# A nanobody against Enterococcus faecalis hemolysin

The target is hemolysin from Enterococcus faecalis: SNADEVENLYTQVADNEYLVQGRMLIDEFNEVFETDLHMSDVDTMAGYLITALGTIPDEGEKPSFEVGNIKLTAEEMEGTRLLVLRVHFYDEE

The starting nanobody, numbered sequentially along its chain, is: QVQLVESGGGLVQPGGRLRLSCAASGFTGRPFSMQWYRQSPGTERELVAAINFNIGRIDYGDSVKGRFTISRDNAKTTVYLEMNSLKPEDTATYYCSARQPLQDYWGRGTQVTVSS

Computed backbone of the complex, before any changes:
């Protein structure tokens, strides 16, 4: 089903922390995590984070970008392809 | 077990005030958002107020905007609905809900009756 396919795109690794596949669409991310990320001419979470960082990280680099109460980290690269993002949700105050 | 427990409902005169509480427990991590809905007999359930913790956004239904305020306690376990300038049209059962990935949770509701 569609819900099962989306569940394959992320996994919870701690109370407020998830690993998310780079191929996850921004629209899917927004629906699952109740966020409002948007970026012109970019469809995937990998594209979103790479564009927000302004550079392609080297393998082993784990730079982060913060938006709203969310921290996105480039968790796993394969060459220049961002495969996995780490997502952390901050609690307010 | 995830649990949402509403309280604070009651009978109040037009122009009056009430504060509803929704105590949340049993979540693994915080919910992404919490909402108040209401429903009168014979009507569809309608959104009253929502607070989205992931983006820091608050939304209100048109009929309550400017009169109701949603907020969260400092301990982050309770969400409130402050209801001011109450009208007979606000009479309804008020339900608290909370959302996580692909999951909705609902409380049992609390009755608010605005009548002279």
């Amino acid at each position: 089903s569609n819900a099962d396919e989306v569940e394959n795109l992320y996994t919870q690794v701690a109370d407020n922390e998830y690993l998310v596949q780079g191929r996850m669409l921004i629209d899917e991310f927004n629906e699952v995590f109740e966020t409002d990320l948007h970026m012109s001419d970019v469809d995937t979470m990998a594209g979103y984070l790479i564009t927000a960082l302004g550079t392609i990280p080297d393998e082993g680099e784990k730079p982060s970008f913060e938006v709203g109460n969310i921290k996105l980290t480039a968790e796993e690269m394969e060459g220049t392809r961002l495969l996995v993002l780490r997502v952390h949700f901050y609690d307010e105050e | 077990q995830v649990q949402l427990v509403e309280s604070g409902g009651g009978l109040v005169q037009p122009g009056g005030r009430l504060r509803l509480s929704c105590a949340a427990s049993g979540f693994t991590g915080r919910p992404f958002s919490m909402q108040w809905y209401r429903q009168s007999p014979g009507t569809e359930r309608e959104l009253v107020a929502a607070i989205n913790f992931n983006i820091g956004r608050i939304d209100y239904g048109d009929s309550v905007k400017g009169r109701f305020t949603i907020s969260r306690d400092n301990a982050k376990t309770t969400v409130y609905l402050e209801m001011n300038s109450l009208k007979p049209e606000d009479t309804a059962t008020y339900y608290c809900s909370a959302r996580q990935p692909l999951q909705d949770y609902w409380g049992r509701g609390t009755q608010v009756t605005v009548s002279s």

Every structure and binding effect here, however plausible, is a prediction and not a measurement.

## CDR2, CDR3 and the aromatic patch

We begin with three substitutions in the nanobody: asparagine in place of Gly56, phenylalanine in place of Pro101 and glycine in place of Leu102. Together they come out ahead in the prediction, and this design becomes the current lead.

In CDR2, Gly56 only grazes target Glu92, whereas asparagine rests against it and hydrogen-bonds to target Asn69. In CDR3, Phe101 covers the same greasy patch as proline: target Tyr10, Tyr18, Val32 and Phe33. Gly102 gives up leucine's contact with target Glu7, and CDR1 loses hydrogen bonds to target Gln12, Asn16 and Tyr90. We cannot credit any single substitution.

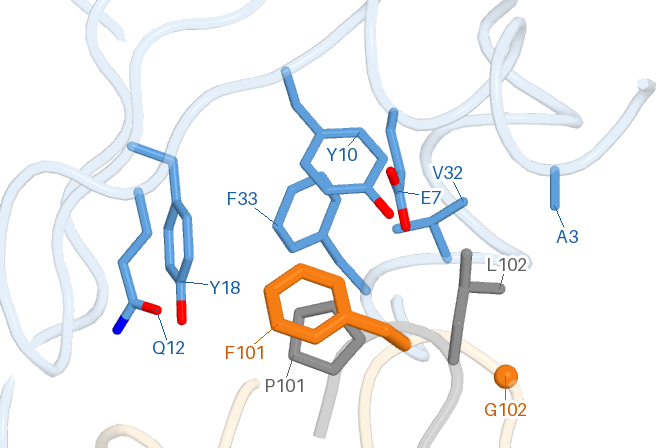
Phenylalanine in place of Pro101 and glycine in place of Leu102 near target Glu7, Tyr10, Tyr18 and Phe33, with old side chains gray, new ones orange and target residues blue. Throughout, dashed lines are the polar contacts of just the one model drawn; a bond that most other predictions lack is treated as absent in the text.

## CDR1 and its CDR2 neighbors

Next we put tyrosine in place of Arg30, in CDR1, and computed binding goes down. Arginine only brushes target Asn16 and Phe89, and tyrosine is just as distant from target Asp15 and Phe89. Such faint contacts explain little, though losing a positive charge near an acidic surface may matter.

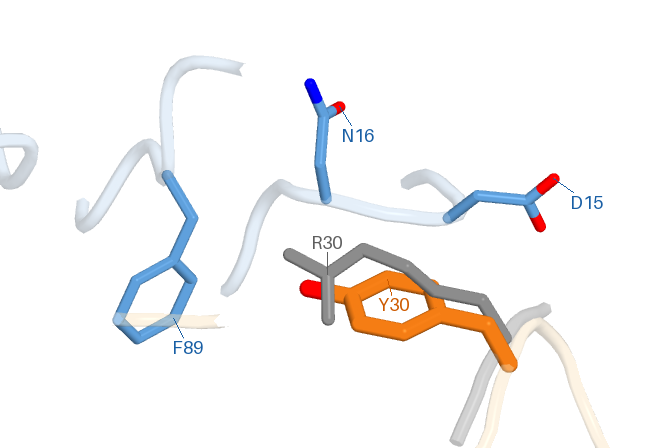
Tyrosine in place of Arg30, with target Asp15, Asn16 and Phe89.

Now take aspartate in place of Asn52, glutamine in place of Asn54 and methionine in place of Phe101. This variant is far inferior by the score, and it has no reliable placement on the target. In the current lead, the two CDR2 asparagines hydrogen-bond to the target backbone, Asn52 at Glu34 and Asn54 at Phe33. Such bonds depend on the right donor and the right reach, so either could be disturbed, but the aromatic ring at 101 is gone too.

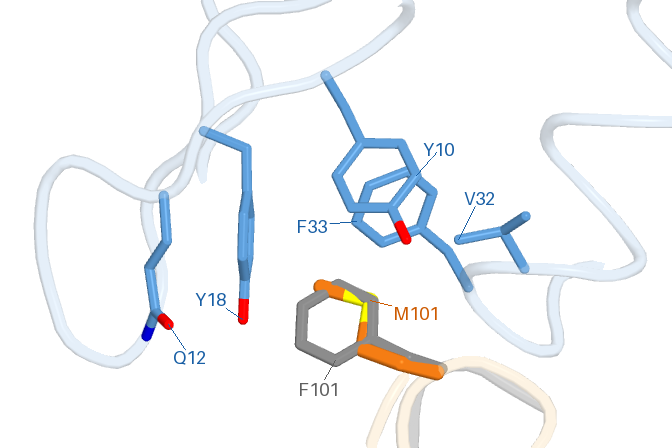
Methionine in place of Phe101, laid onto the current lead's pose beside target Tyr10, Tyr18, Val32 and Phe33.

With leucine in place of Gly29, predicted affinity decreases sharply. This CDR1 glycine hardly reaches target Gln12 and Asp15, while leucine presses against both, so more contact is not necessarily better. Perhaps a greasy group suits these polar neighbors poorly, or the loop needs glycine's backbone freedom.

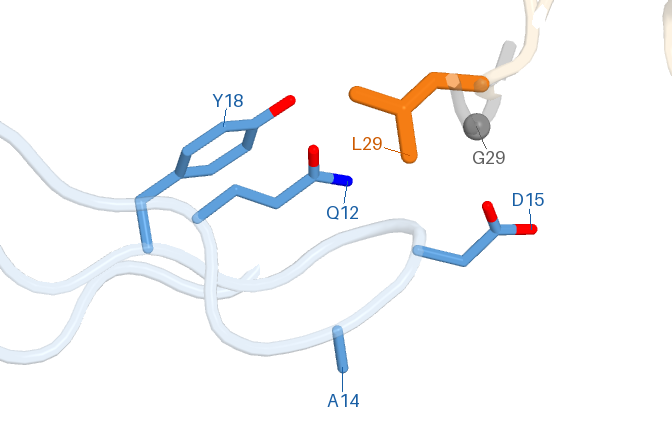
Leucine in place of Gly29, with target Gln12, Ala14, Asp15 and Tyr18.

The next step combines asparagine in place of Ser33, tryptophan in place of Asn54 and histidine in place of Ile55. It comes out far behind in the prediction, and how it would dock is uncertain. The current lead uses Ser33 to hydrogen-bond to target Glu34, Asn54 to bond to the target backbone and lean on Phe89, and Ile55 to cover target Thr35. Bulkier groups may crowd this region, though we cannot say which matters most.

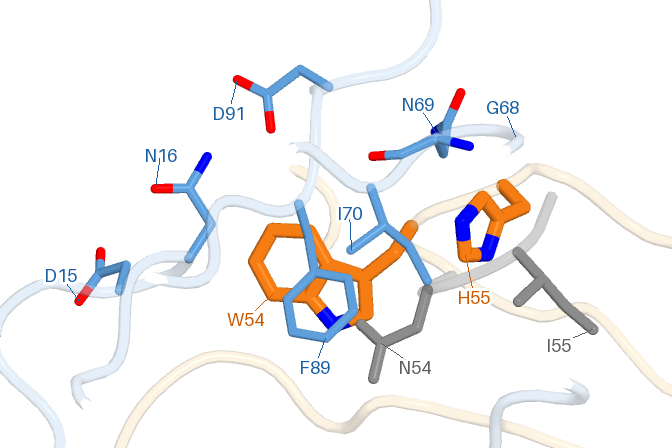
Tryptophan in place of Asn54 and histidine in place of Ile55, overlaid on the current lead's pose near target Asn69, Ile70, Phe89 and Asp91.

## Around target Phe33, Glu34 and Thr35

In CDR3, we try tyrosine in place of Arg99, aspartate in place of Gln100 and aspartate in place of Gly102. The set is predicted to be severely damaging, and no dependable complex emerges. Arg99 lies against target Glu34 in the current lead, while Gln100 skims that residue and Gly102 skims target Val32. Removing a positive charge and adding two negative ones near target Glu31 and Glu34 plausibly causes repulsion.

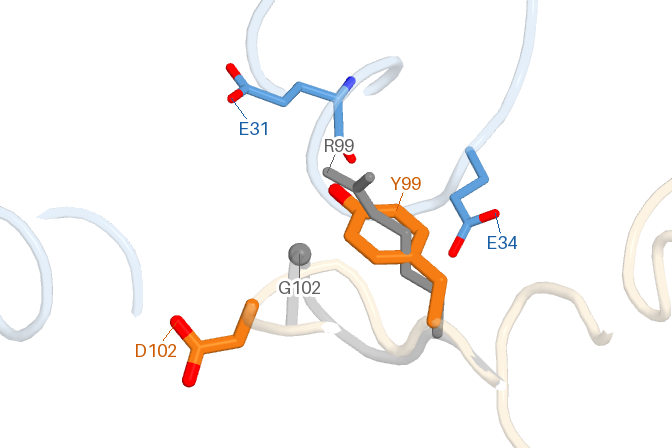
Tyrosine in place of Arg99 and aspartate in place of Gly102, set on the current lead's pose with target Glu31 and Glu34.

What about tyrosine in place of Phe32, serine in place of Asn52 and leucine in place of Phe101? Computed binding goes down steeply, leaving the docking unresolved. The nanobody's Phe32, in CDR1, normally nestles against target Tyr18, Phe33 and Glu34, where an added hydroxyl might be hard to accommodate. Serine may be too short for the backbone bond that Asn52 makes, and leucine reshapes the contact with the aromatic patch. This step cannot separate those effects.

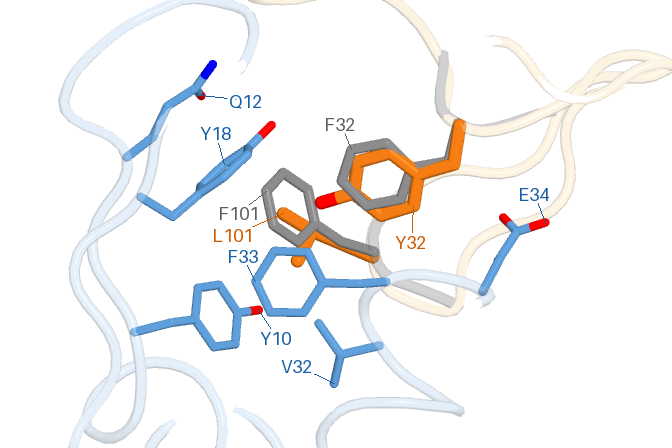
Leucine in place of Phe101 and tyrosine in place of Phe32, laid onto the current lead's pose near target Tyr10, Tyr18, Phe33 and Glu34.

Then come alanine in place of Gly29, phenylalanine in place of Asn52 and asparagine in place of Phe101. Predicted affinity decreases greatly, with no trustworthy arrangement of the two proteins. Alanine restricts a glycine position at the rim, phenylalanine cannot supply the side-chain bond to the backbone of target Glu34, and asparagine brings a polar amide to the greasy patch. Any of these could contribute.

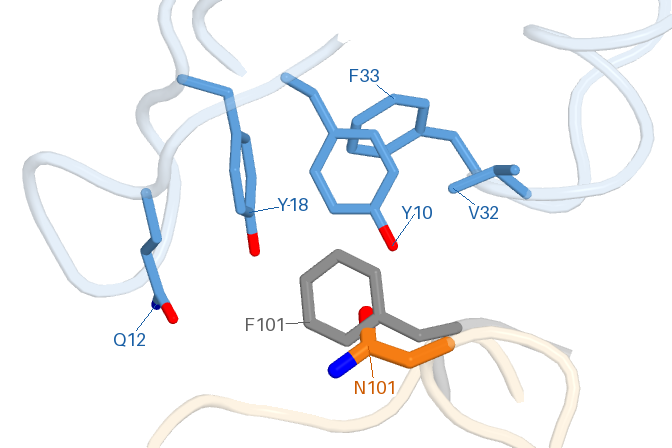
Asparagine in place of Phe101, overlaid on the current lead's pose with target Tyr10, Tyr18, Val32 and Phe33.

We move to leucine in place of Phe32, tryptophan in place of Ser33 and leucine in place of Asn56. By the score this combination is much inferior, and its position on the target is unsettled. It removes the ring that meets target Tyr18 and Phe33, the small hydroxyl that bonds to target Glu34, and the amide that bonds to target Asn69. The cost may well be shared.

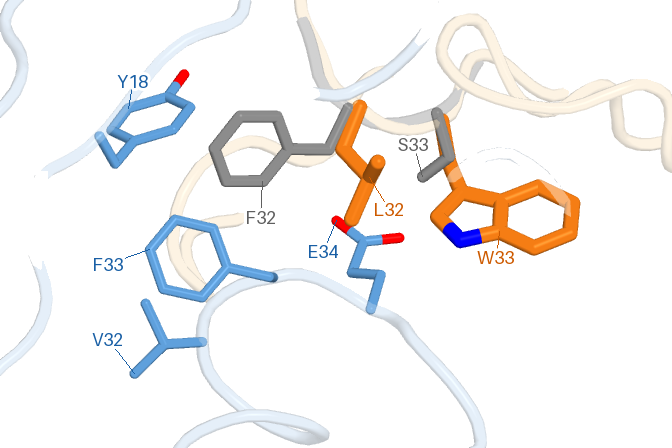
Leucine in place of Phe32 and tryptophan in place of Ser33, set on the current lead's pose beside target Tyr18, Phe33 and Glu34.

Glutamate in place of Ile55, on its own, is predicted to be highly damaging. Isoleucine rests on target Thr35, whereas the variant finds no convincing way to dock. That threonine sits between Glu34 and Asp36 in a target loop, so the likely problem is trading a nonpolar contact for an acid among acids.

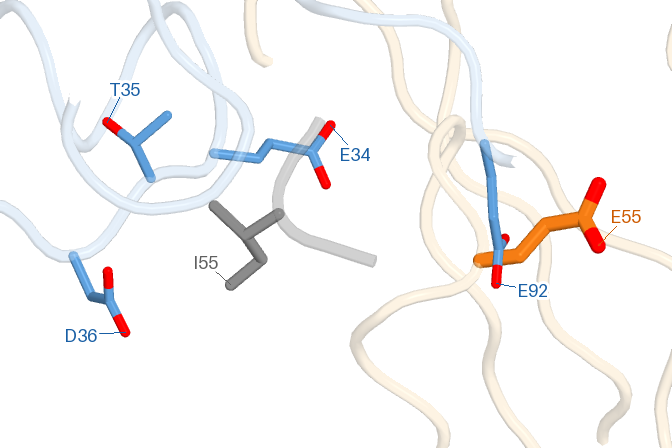
Glutamate in place of Ile55, laid onto the current lead's pose with target Glu34, Thr35, Asp36 and Glu92.

## The target helix and the CDR1 contacts

Now we put leucine in place of Gly102, restoring the starting residue. Computed binding goes up, and we carry this design forward as the current lead. Glycine scarcely meets target Val32, but leucine settles against both Glu31 and Val32 on the target helix, probably burying surface that glycine leaves exposed. This suggests that the opening gain comes from position 56, position 101 or both, despite the glycine.

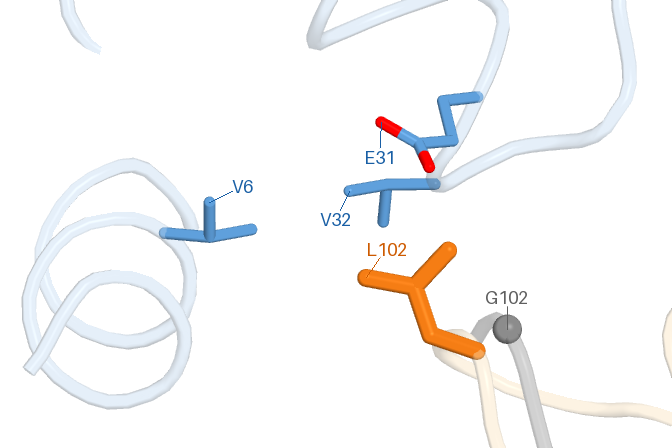
Leucine in place of Gly102, with target Val6, Glu31 and Val32.

The following step brings glutamate in place of Arg30, methionine in place of Ser33 and arginine in place of Asn56. It falls far behind in the prediction and yields no credible complex. In the current lead, Arg30 hydrogen-bonds to target Asn16, Ser33 bonds to target Glu34, and Asn56 lies against target Glu92. Reversing a charge near target Asp91 and removing the serine hydroxyl are both plausible costs, and a new arginine at 56 does not rescue the set.

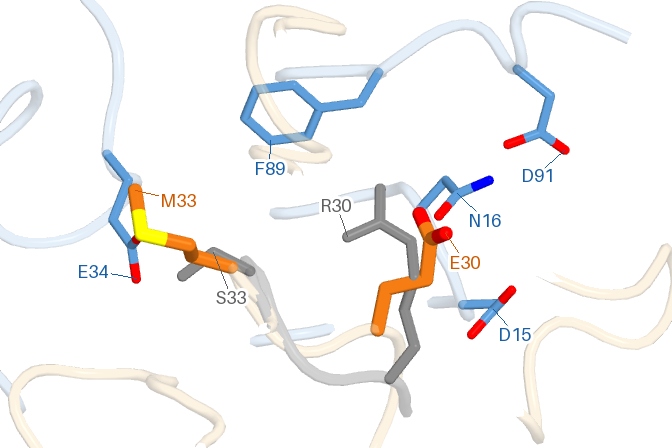
Glutamate in place of Arg30 and methionine in place of Ser33, overlaid on the current lead's pose near target Asn16, Glu34 and Asp91.

Leucine in place of Phe101, this time alone, is predicted to be advantageous and gives us a new current lead. Leucine keeps the contacts with target Tyr10, Tyr18 and Phe33 but lets go of Val32.

Other contacts shift as well. The backbone of the nanobody's Thr28 regains its bond to target Gln12, and Arg30 bonds to the backbone of target Tyr90 and forms a salt bridge with target Asp91. Meanwhile the nanobody loses an Arg30 bond to target Asn16, the Phe32 contact with target Val32, and a salt bridge from framework Lys76 to target Asp91. The smaller side chain may let CDR1 seat better. Leucine also appears in the earlier set with Tyr32 and Ser52, so suspicion there shifts to those two, although position 102 differs between the designs.

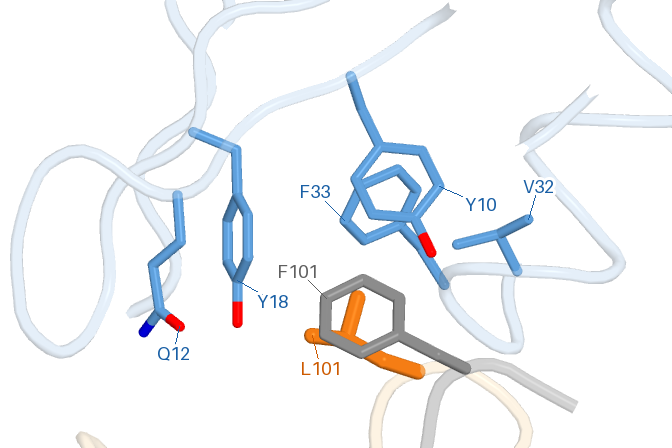
Leucine in place of Phe101, with target Tyr10, Tyr18, Val32 and Phe33.

With valine in place of Leu102, predicted affinity is essentially unchanged, and the current lead keeps its leucine. Valine still meets target Glu31 but no longer Val32. A modest nonpolar side chain against the helix seems sufficient.

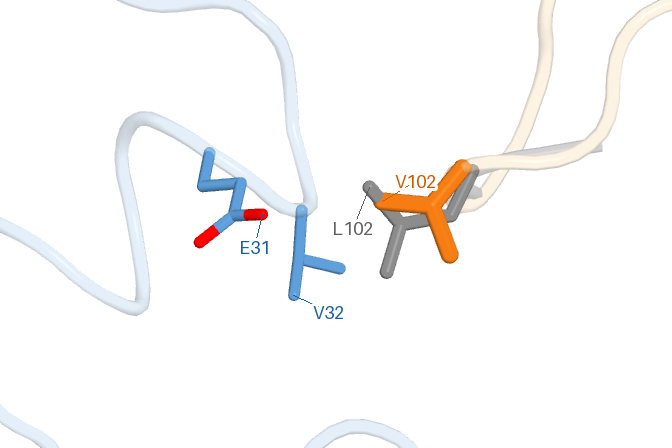
Valine in place of Leu102, with target Glu31 and Val32.

## The hydrogen-bonding edge

We try arginine in place of Asn54, and computed binding goes down a long way. Arginine spreads across target Phe33, Glu34, Thr35 and Phe89, but it lacks asparagine's bond to the backbone of target Phe33. CDR1 also loses its links from Thr28 to target Gln12 and from Arg30 to target Tyr90 and Asp91. Even on an acidic target, positive charge apparently cannot replace a short, well-placed amide.

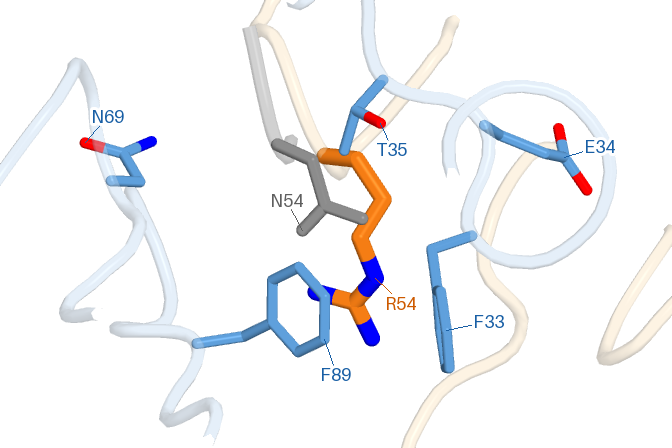
Arginine in place of Asn54, with target Phe33, Glu34, Thr35 and Phe89.

Consider arginine in place of Gly29, valine in place of Arg30 and threonine in place of Phe53. The result is far inferior by the score, with no secure docking geometry. Valine cannot reproduce Arg30's side-chain links to target Tyr90 and Asp91, and position 29 again loses its glycine. Phe53, in CDR2, bonds to target Asn69 through its backbone, which threonine could in principle also do, so its part is unclear.

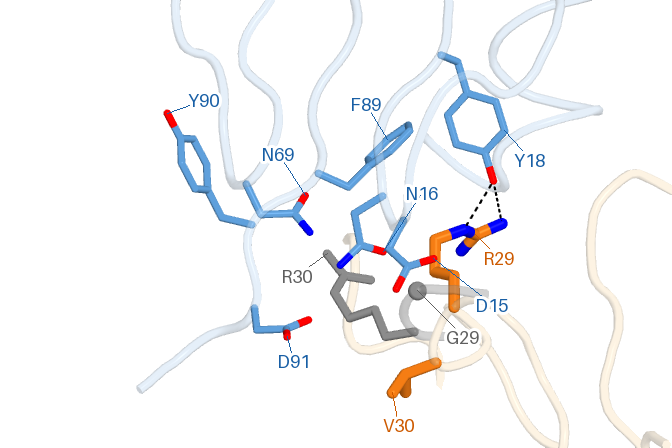
Arginine in place of Gly29 and valine in place of Arg30, with target Asp15, Asn16, Tyr90 and Asp91.

With only aspartate in place of Asn52, predicted affinity decreases drastically, and the complex cannot be modelled reliably. The two side chains have nearly the same shape, but aspartate lacks the amide that can donate a hydrogen bond to the backbone of target Glu34, and it adds negative charge beside that acid. This substitution might by itself account for the earlier result with Gln54 and Met101.

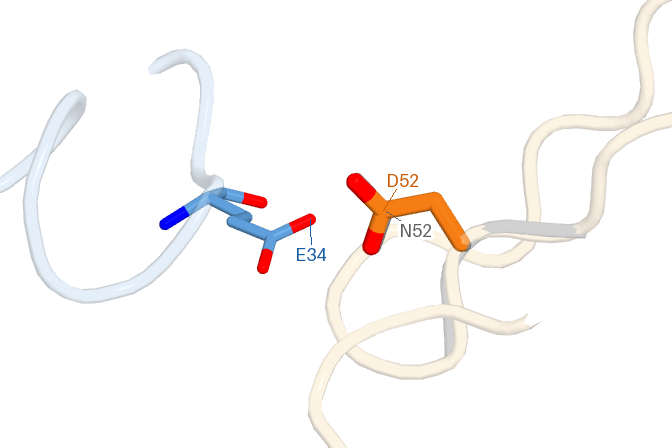
Aspartate in place of Asn52, laid onto the current lead's pose beside target Glu34.

## What this surface asks of a binder

The best design overall carries asparagine in place of Gly56 and leucine in place of Pro101. It comes out far ahead of the start in the prediction, with a confidently modelled interface.

Its sequence is: QVQLVESGGGLVQPGGRLRLSCAASGFTGRPFSMQWYRQSPGTERELVAAINFNINRIDYGDSVKGRFTISRDNAKTTVYLEMNSLKPEDTATYYCSARQLLQDYWGRGTQVTVSS

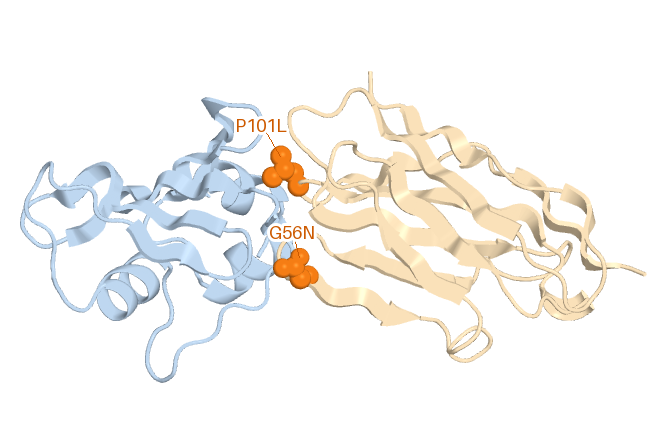
The whole final complex, with the target pale blue, the nanobody pale orange and the side chains that differ from the start as orange spheres.

The predictions favor a nonpolar center. The nanobody's Phe32 and Leu101 share the target's aromatic patch around Tyr18 and Phe33, with leucine preferred to phenylalanine at 101. Leucine or valine at 102 covers the target helix, and Ile55 rests on target Thr35 and Asp36.

Beside that center, they favor short polar side chains. The clearest cases are the nanobody's Asn52 and Asn54, which bond to the target backbone. Ser33 bonds to target Glu34 and Asn56 to target Asn69, though neither is tested alone. Positive charges sit where they can pair with target acids: Arg30 and framework Arg72 with Asp91, and Arg99 with Glu34.

They disfavor acids at nanobody positions 52 and 55, a long arginine at 54, tyrosine at 30 and bulk at Gly29. On this target, preserving well-placed hydrogen bonds appears to count for more than simply adding contact.